Engineer: This site asks a binder to cover exposed hydrophobic side chains on beta strands while also satisfying the arginines, lysine and glutamates around them. The target is large ribosomal subunit protein uL24, from the Terrabacteria group, and the binder is a 74-residue helical miniprotein.

Target sequence: MSSIGIKTGDTIEVVTGKDRGKRGKVLAADPATARVIVEGRNIAKRHTKPRPVPGSGGQQMAPGGVLDLEAPLRRSNVMLVCPSCDQATRIGKKVGDGRNVRVCKKCGSDIDK

Starting binder: GPDYERMSAEALLRRFDRVRAEYEARGGRDAALRSEADDLAARLMHADREAFARYPDLRRWMFEHPERIFYPGQ

Predicted complex (target, then binder):
């Protein structure tokens, strides 16, 4: 399967939608669906029911309520932020000494150092 | 006071794994087990986002049908 070019731990900038122009750290990336989950971005609300805590004998309930969660963003709606030049950039590839390295297309620096 | 600290990310992950495994063992058709697994996955992601990145089964579950987790009832 081809890589989507974005990895866990990358900083990205959202390029469309309600978080356009905002940045965040990638918590997870899924090449199969071309989606990323970005800390603090694309927040959705989930309503949950109280549930018994396992092993508590019913004395402790997992709280119900509203959870704020980062919903997946399409890969096409984010750009990588280059750690060297701090700009949202497209990603090039090069082969160096037996491995593929991501390269910033704006400043030419290696992203995977 | 209440033992809310027993809702650790580790406890949530262990229960998620059991519920998911039972759901799959029953042929992936038990709506109550599916609903519990969805809730556990959401609670785990909320409780420990760094741990979320380390658990492939959790990520697979959440990416497979994100509408159940992130936009339920919509």
């Amino acid at each position: 399967m081809s890589s989507i070019g974005i990895k866990t731990g990358d900083t990205i900038e959202v390029v469309t939608g309600k978080d356009r122009g905002k940045r965040g750290k990638v918590l997870a990336a899924d090449p199969a669906t071309a989606r990323v989950i970005v800390e603090g971005r694309n927040i959705a609300k989930r309503h949950t029911k109280p549930r018994p805590v396992p092993g508590s004998g019913g004395q402790q309930m997992a709280p119900g309520g509203v959870l704020d969660l980062e919903a997946p963003l399409r890969r096409s709606n984010v750009m990588l932020v280059c750690p060297s030049c701090d700009q949202a950039t497209r990603i090039g590839k090069k082969v160096g000494d037996g491995r593929n390295v991501r390269v910033c297309k704006k400043c030419g620096s290696d992203i995977d150092k | 006071g209440p033992d809310y600290e027993r809702m650790s990310a580790e406890a949530l992950l262990r229960r998620f794994d059991r519920v998911r495994a039972e759901y799959e063992a029953r042929g992936g058709r038990d709506a109550a087990l599916r609903s519990e697994a969805d809730d556990l996955a959401a609670r785990l992601m909320h409780a420990d986002r760094e741990a979320f990145a380390r658990y492939p089964d959790l990520r697979r579950w959440m990416f497979e049908h994100p509408e159940r987790i992130f936009y339920p009832g919509q």

How do they meet?

Analyst: Every structure and outcome here comes from a computed prediction, not an experiment. On binder helix 3, F63 lies against target A28, D30, R35, I37 and P72, while F70 covers target L69 through P72. On helix 2, D39 pairs with target R51, R43 hydrogen-bonds to target T48, and H46 rests on target L67. Each mutant is compared with the parent, the best design so far.

Engineer: What happens with F63Y and Y71F?

Analyst: The mutant scores far below the parent. Binder F63 gains a hydroxyl, and Y71, beside target A44 and A71, loses one. The predicted placement is unreliable, so contacts cannot tell us which substitution matters.

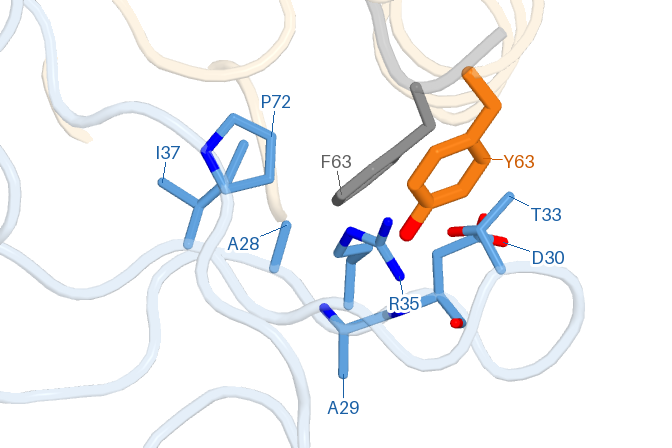
F63Y is overlaid on the parent's pose near target A28, R35, I37 and P72, with the old side chain gray, the new one orange and target residues blue. In every panel, a dashed line is a polar contact in that particular model; some don't hold up in repeat predictions, and the text doesn't count them.

Engineer: And D3E with I69V?

Analyst: The modelled interaction is essentially unchanged, and the parent stays. Binder position 3 has no lasting contact. Position 69 bonds to target R46 through its backbone, which valine supplies just as isoleucine does. Binder R43 loses its bond to target T48 without evident cost.

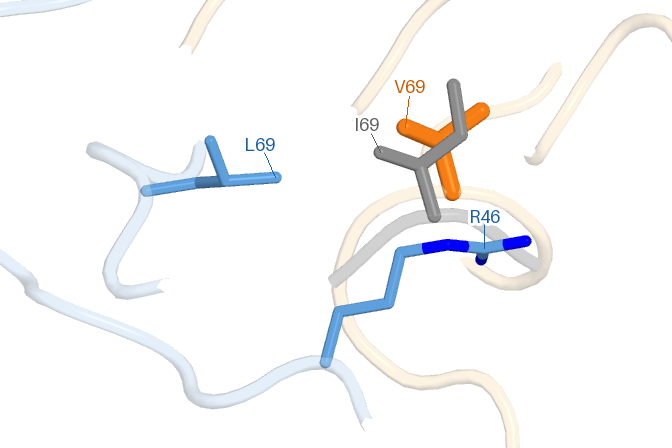
I69V is shown with target R46 and L69.

Engineer: What about R43Y in helix 2, with F52L in the following loop?

Analyst: The modelled interaction gets stronger, and both are carried forward. Binder Y43 gives up arginine's bonds to the backbone of target K49 and P63, but keeps the T48 hydrogen bond and lays its ring against T48 and L67. Binder L52 covers target A28 and I37 as phenylalanine does. The added ring packing plausibly helps, though neither substitution is isolated.

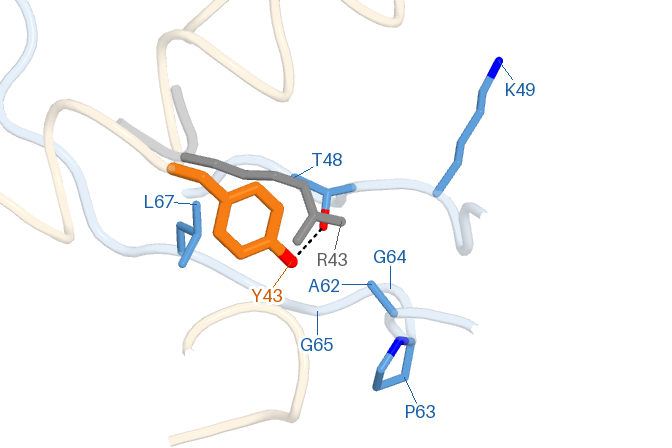
R43Y is shown with target T48, K49, P63 and L67.

Engineer: How do Y43F and F63L fare?

Analyst: They score well below the parent. Binder F43 still touches target T48 and L67 but has no hydroxyl to bond with. Binder L63 reaches only target D30 and I37, a fraction of the patch under the broader phenylalanine ring. Either loss could contribute.

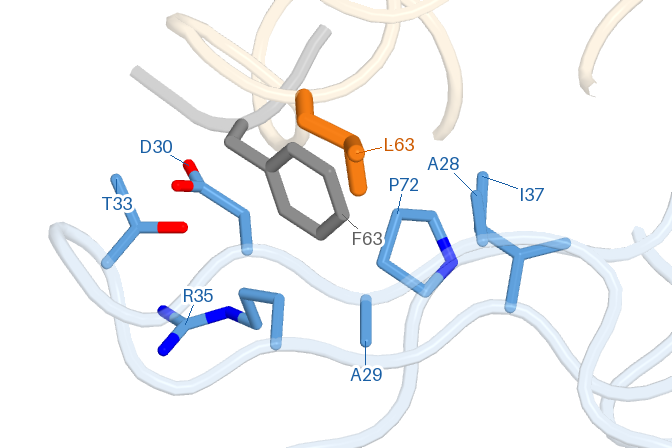
F63L is shown with target A28, D30, R35, I37 and P72.

Engineer: Suppose R49K accompanies F63Y.

Analyst: The modelled interaction gets weaker. Binder R49 forms a salt bridge from its loop to target E70, which the shorter lysine fails to hold despite its matching charge. The binder adopts a different pose, with Y63 against target L27 and I37 and hydrogen-bonded to E70. The hydroxyl may suit phenylalanine's original site poorly.

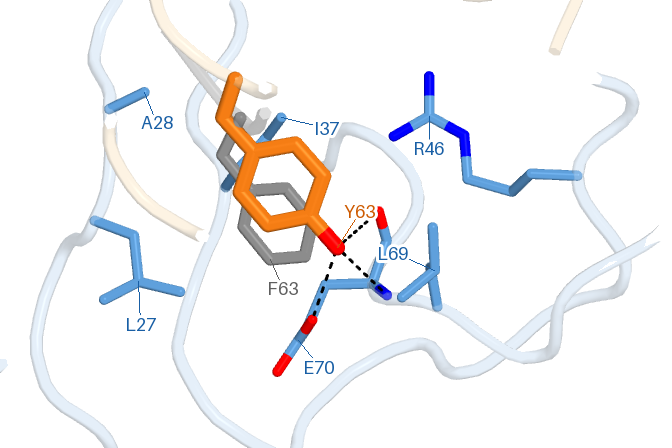
F63Y appears near target L27, I37 and E70, with the old binder overlaid on the new pose.

Engineer: What do R15H, D38E and Y43F do together?

Analyst: This mutant scores below the parent. Binder E38, longer than aspartate, gains a salt bridge to target R46, and binder S35 bonds there too, but the backbones of binder R68 and I69 let go of it. H15 loses arginine's contact with target P54, and F43 again lacks the bond to target T48. The new polar contacts apparently do not cover the losses.

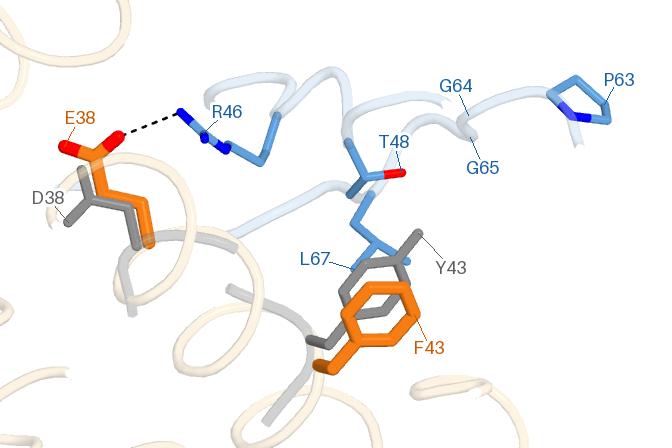
Y43F and D38E are shown with target R46, T48 and L67.

Engineer: And D38V, M45W and I69D?

Analyst: The modelled interaction becomes much weaker. Binder V38 presses on target R46, and W45 on target I37, L69 and E70, where the parent's residues only graze. D69 retains the backbone bond to target R46. However, binder R68 loses its own, and F70 loses target E70 and A71. The bulky tryptophan may displace its neighbours, though the other substitutions could also be responsible.

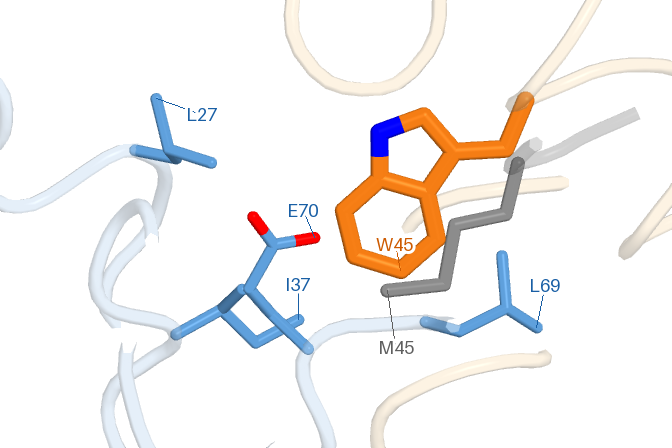
M45W is shown with target L27, I37, L69 and E70.

Engineer: What comes of E36P, A53F and I69M?

Analyst: They score far below the parent, with no dependable pose to interpret. In the parent, binder E36 touches target R51, A53 skims target T8 and L27, and I69 bonds to target R46. Proline could disturb helix 2, or phenylalanine could crowd the loop, but both ideas are conjecture.

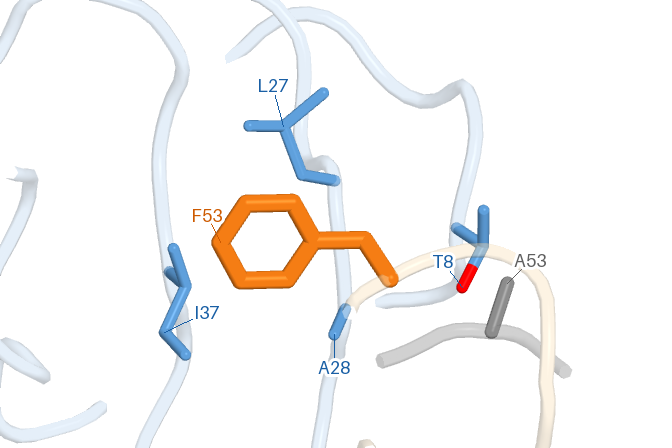
A53F is shown with target T8, L27, A28 and I37.

Engineer: How about M7Q, A42Y and P72D?

Analyst: The result is a much weaker modelled interaction. Binder A42 touches target L69, whereas tyrosine also reaches R46 and L67, and the pose shifts. That suggests this spot on helix 2 has little spare room. Binder D72 loses proline's faint contact with target R46, and position 7 stays out of the interface.

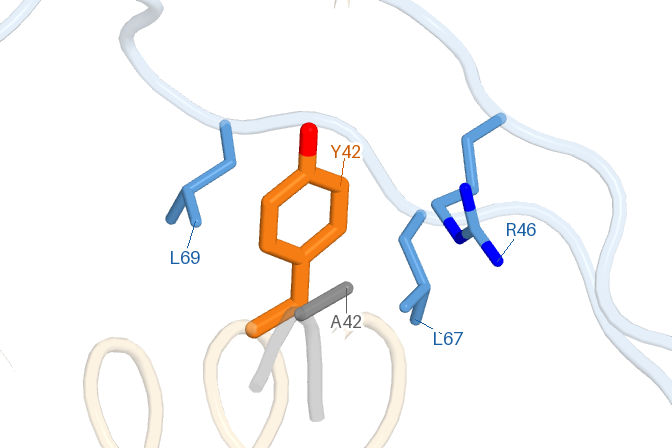
A42Y is shown with target R46, L67 and L69.

Engineer: What if F63K is paired with I69N?

Analyst: The pair scores far below the parent. No trustworthy pose emerges, so the new contacts are unknown. A flexible, charged lysine is probably a poor replacement for a ring covering target A28, I37 and P72, though the asparagine's share cannot be separated.

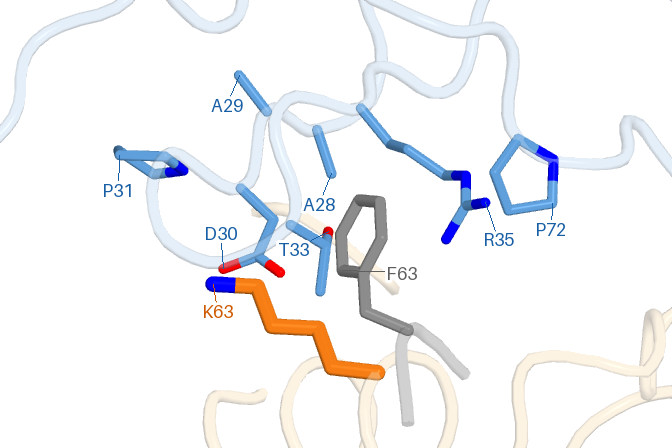
F63K is overlaid on the parent's pose near target A28, D30, R35 and P72.

Engineer: And F63L with P72V?

Analyst: The modelled interaction weakens sharply. Binder L63 keeps target D30, I37 and P72 but loses A28, A29, R35 and V36, while binder V72 loses a glancing contact with target R46. Binder Y43 is intact this time, which adds to the suspicion that leucine covers too little.

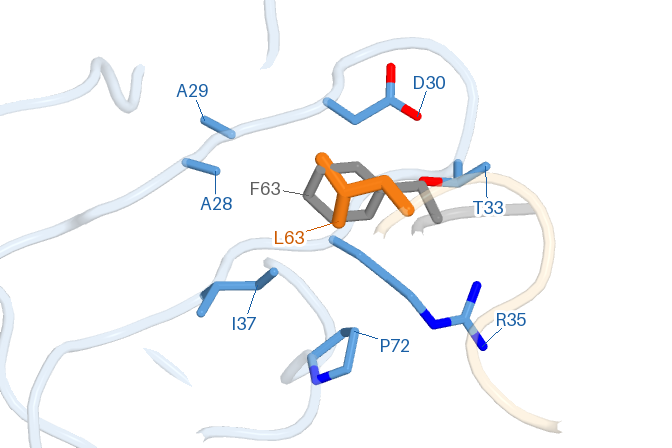
F63L is shown among target A28, A29, D30, R35, I37 and P72.

Engineer: Where do Y4A, D38G and D39N land?

Analyst: Far below the parent. There, binder D39 forms salt bridges with target R46 and R51 and bonds to the K49 backbone. Neutral asparagine manages only a hydrogen bond to R46 and contact with T48, so the charge probably matters in this basic patch. Glycine may also loosen helix 2, and binder A4 loses a faint touch on target A62.

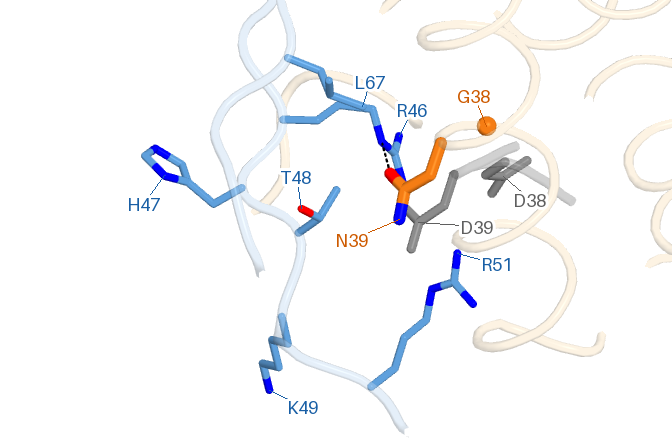
D39N and D38G are shown with target R46, T48, K49 and R51.

Engineer: What about Y4V and M7N, near the binder's N-terminus?

Analyst: The mutant scores about level with the parent and is not kept. Binder Y4 only brushes target A62, and neither new residue holds a contact, so this loop seems tolerant.

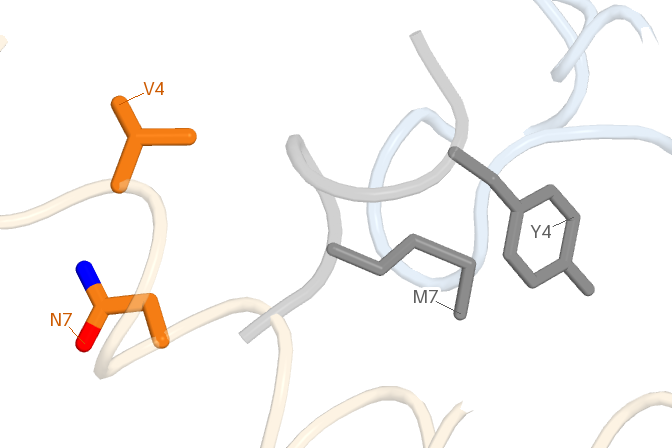
Y4V and M7N appear with the old binder overlaid on the new pose and no target residue near enough to draw.

Engineer: How do H46Y and M62I fare?

Analyst: They score above the parent, and both are kept. At the end of helix 2, binder H46 touches target L67, while tyrosine spans L67 and L69. Its larger ring plausibly buries those leucines better. Binder position 62 trades a light touch on target P72 for one on I37, and binder M45 settles against I37 too, so the credit may be shared.

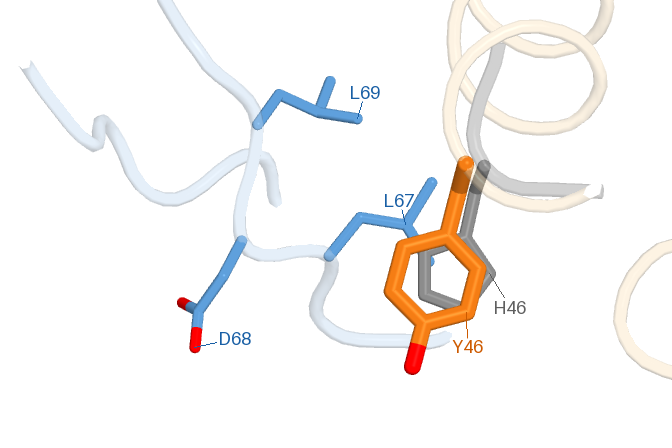
H46Y is shown with target L67, D68 and L69.

Engineer: And L52V with F70Y?

Analyst: The modelled interaction gets weaker. Binder V52 still meets target A28 and I37, and Y70 keeps the ring's contacts while adding target A44 and a bond to the E70 backbone. Binder M45, however, loses its packing against target I37 and E70, which may outweigh those gains.

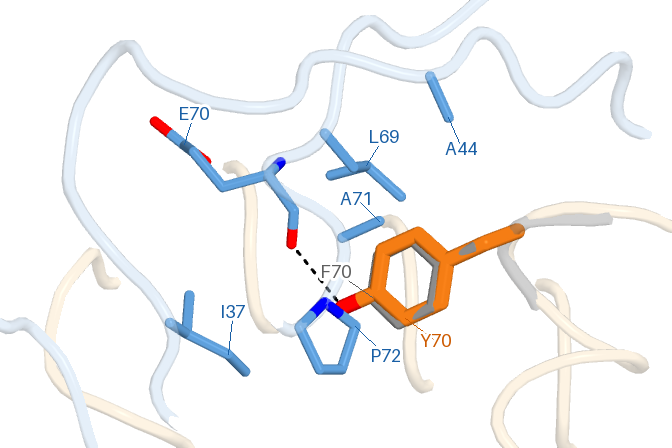
F70Y is shown with target A44, L69, E70, A71 and P72.

Engineer: What follows from D38I and Y46S?

Analyst: That mutant falls far below the parent. Binder I38 makes fuller contact with target R46, but the small S46 scarcely reaches target L67 and leaves L69. Binder M45 and F63 also lose some packing. Uncovering the target's leucines is a likely contributor.

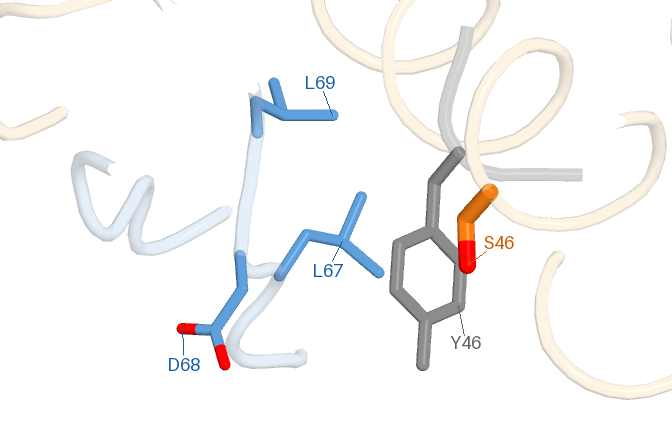
Y46S is shown with target L67, D68 and L69.

Engineer: What about G28D, A47K and P66A?

Analyst: The modelled interaction strengthens, and this becomes the parent. Binder positions 28 and 47 have no steady contact before or after, and A66 rests on target P72 as proline does. Binder R59, F63 and F70 gain target A28, A29 and A44 respectively, although binder R68 loses its backbone bond to target R46. Removing proline may let helix 3 seat better, but the contacts do not single out a cause.

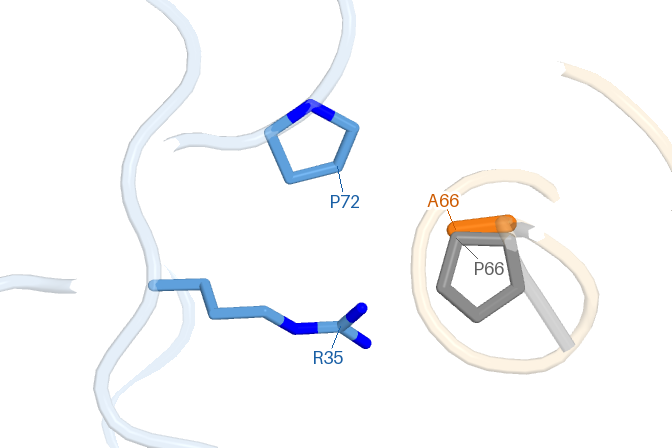
P66A is shown with target R35 and P72.

Engineer: Which design is best overall?

Analyst: That last mutant, carrying G28D, R43Y, H46Y, A47K, F52L, M62I and P66A. It scores far above the start, and its interface is predicted with confidence.

Final binder: GPDYERMSAEALLRRFDRVRAEYEARGDRDAALRSEADDLAAYLMYKDREALARYPDLRRWIFEHAERIFYPGQ

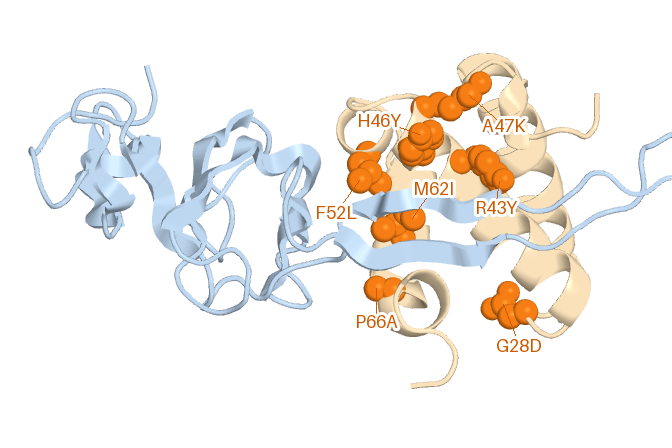
The final complex shows the target in pale blue and the binder in pale orange, with side chains that differ from the start as orange spheres.

Engineer: So what does this target want from a binder?

Analyst: The predictions favor aromatic rings over its hydrophobic patches: binder F63 over target A28, I37 and P72, F70 along target L69 through P72, Y46 across target L67 and L69, and Y43 on target L67 with a hydrogen bond to T48. Binder M45 and L52 add nonpolar cover around target I37. Around that core they favor complementary charges, with binder D39 facing target R46 and R51, R49 facing target E39 and E70, and E67 facing target R35.

They disfavor replacing binder F63, neutralizing D39, removing the Y43 hydroxyl, shrinking Y46, or adding bulk at binder positions 42 and 45, though each warning rests on combined substitutions. Extra contacts at binder position 38 never accompany a gain, and several mutants that add contacts while disturbing existing ones end up with a weaker modelled interaction.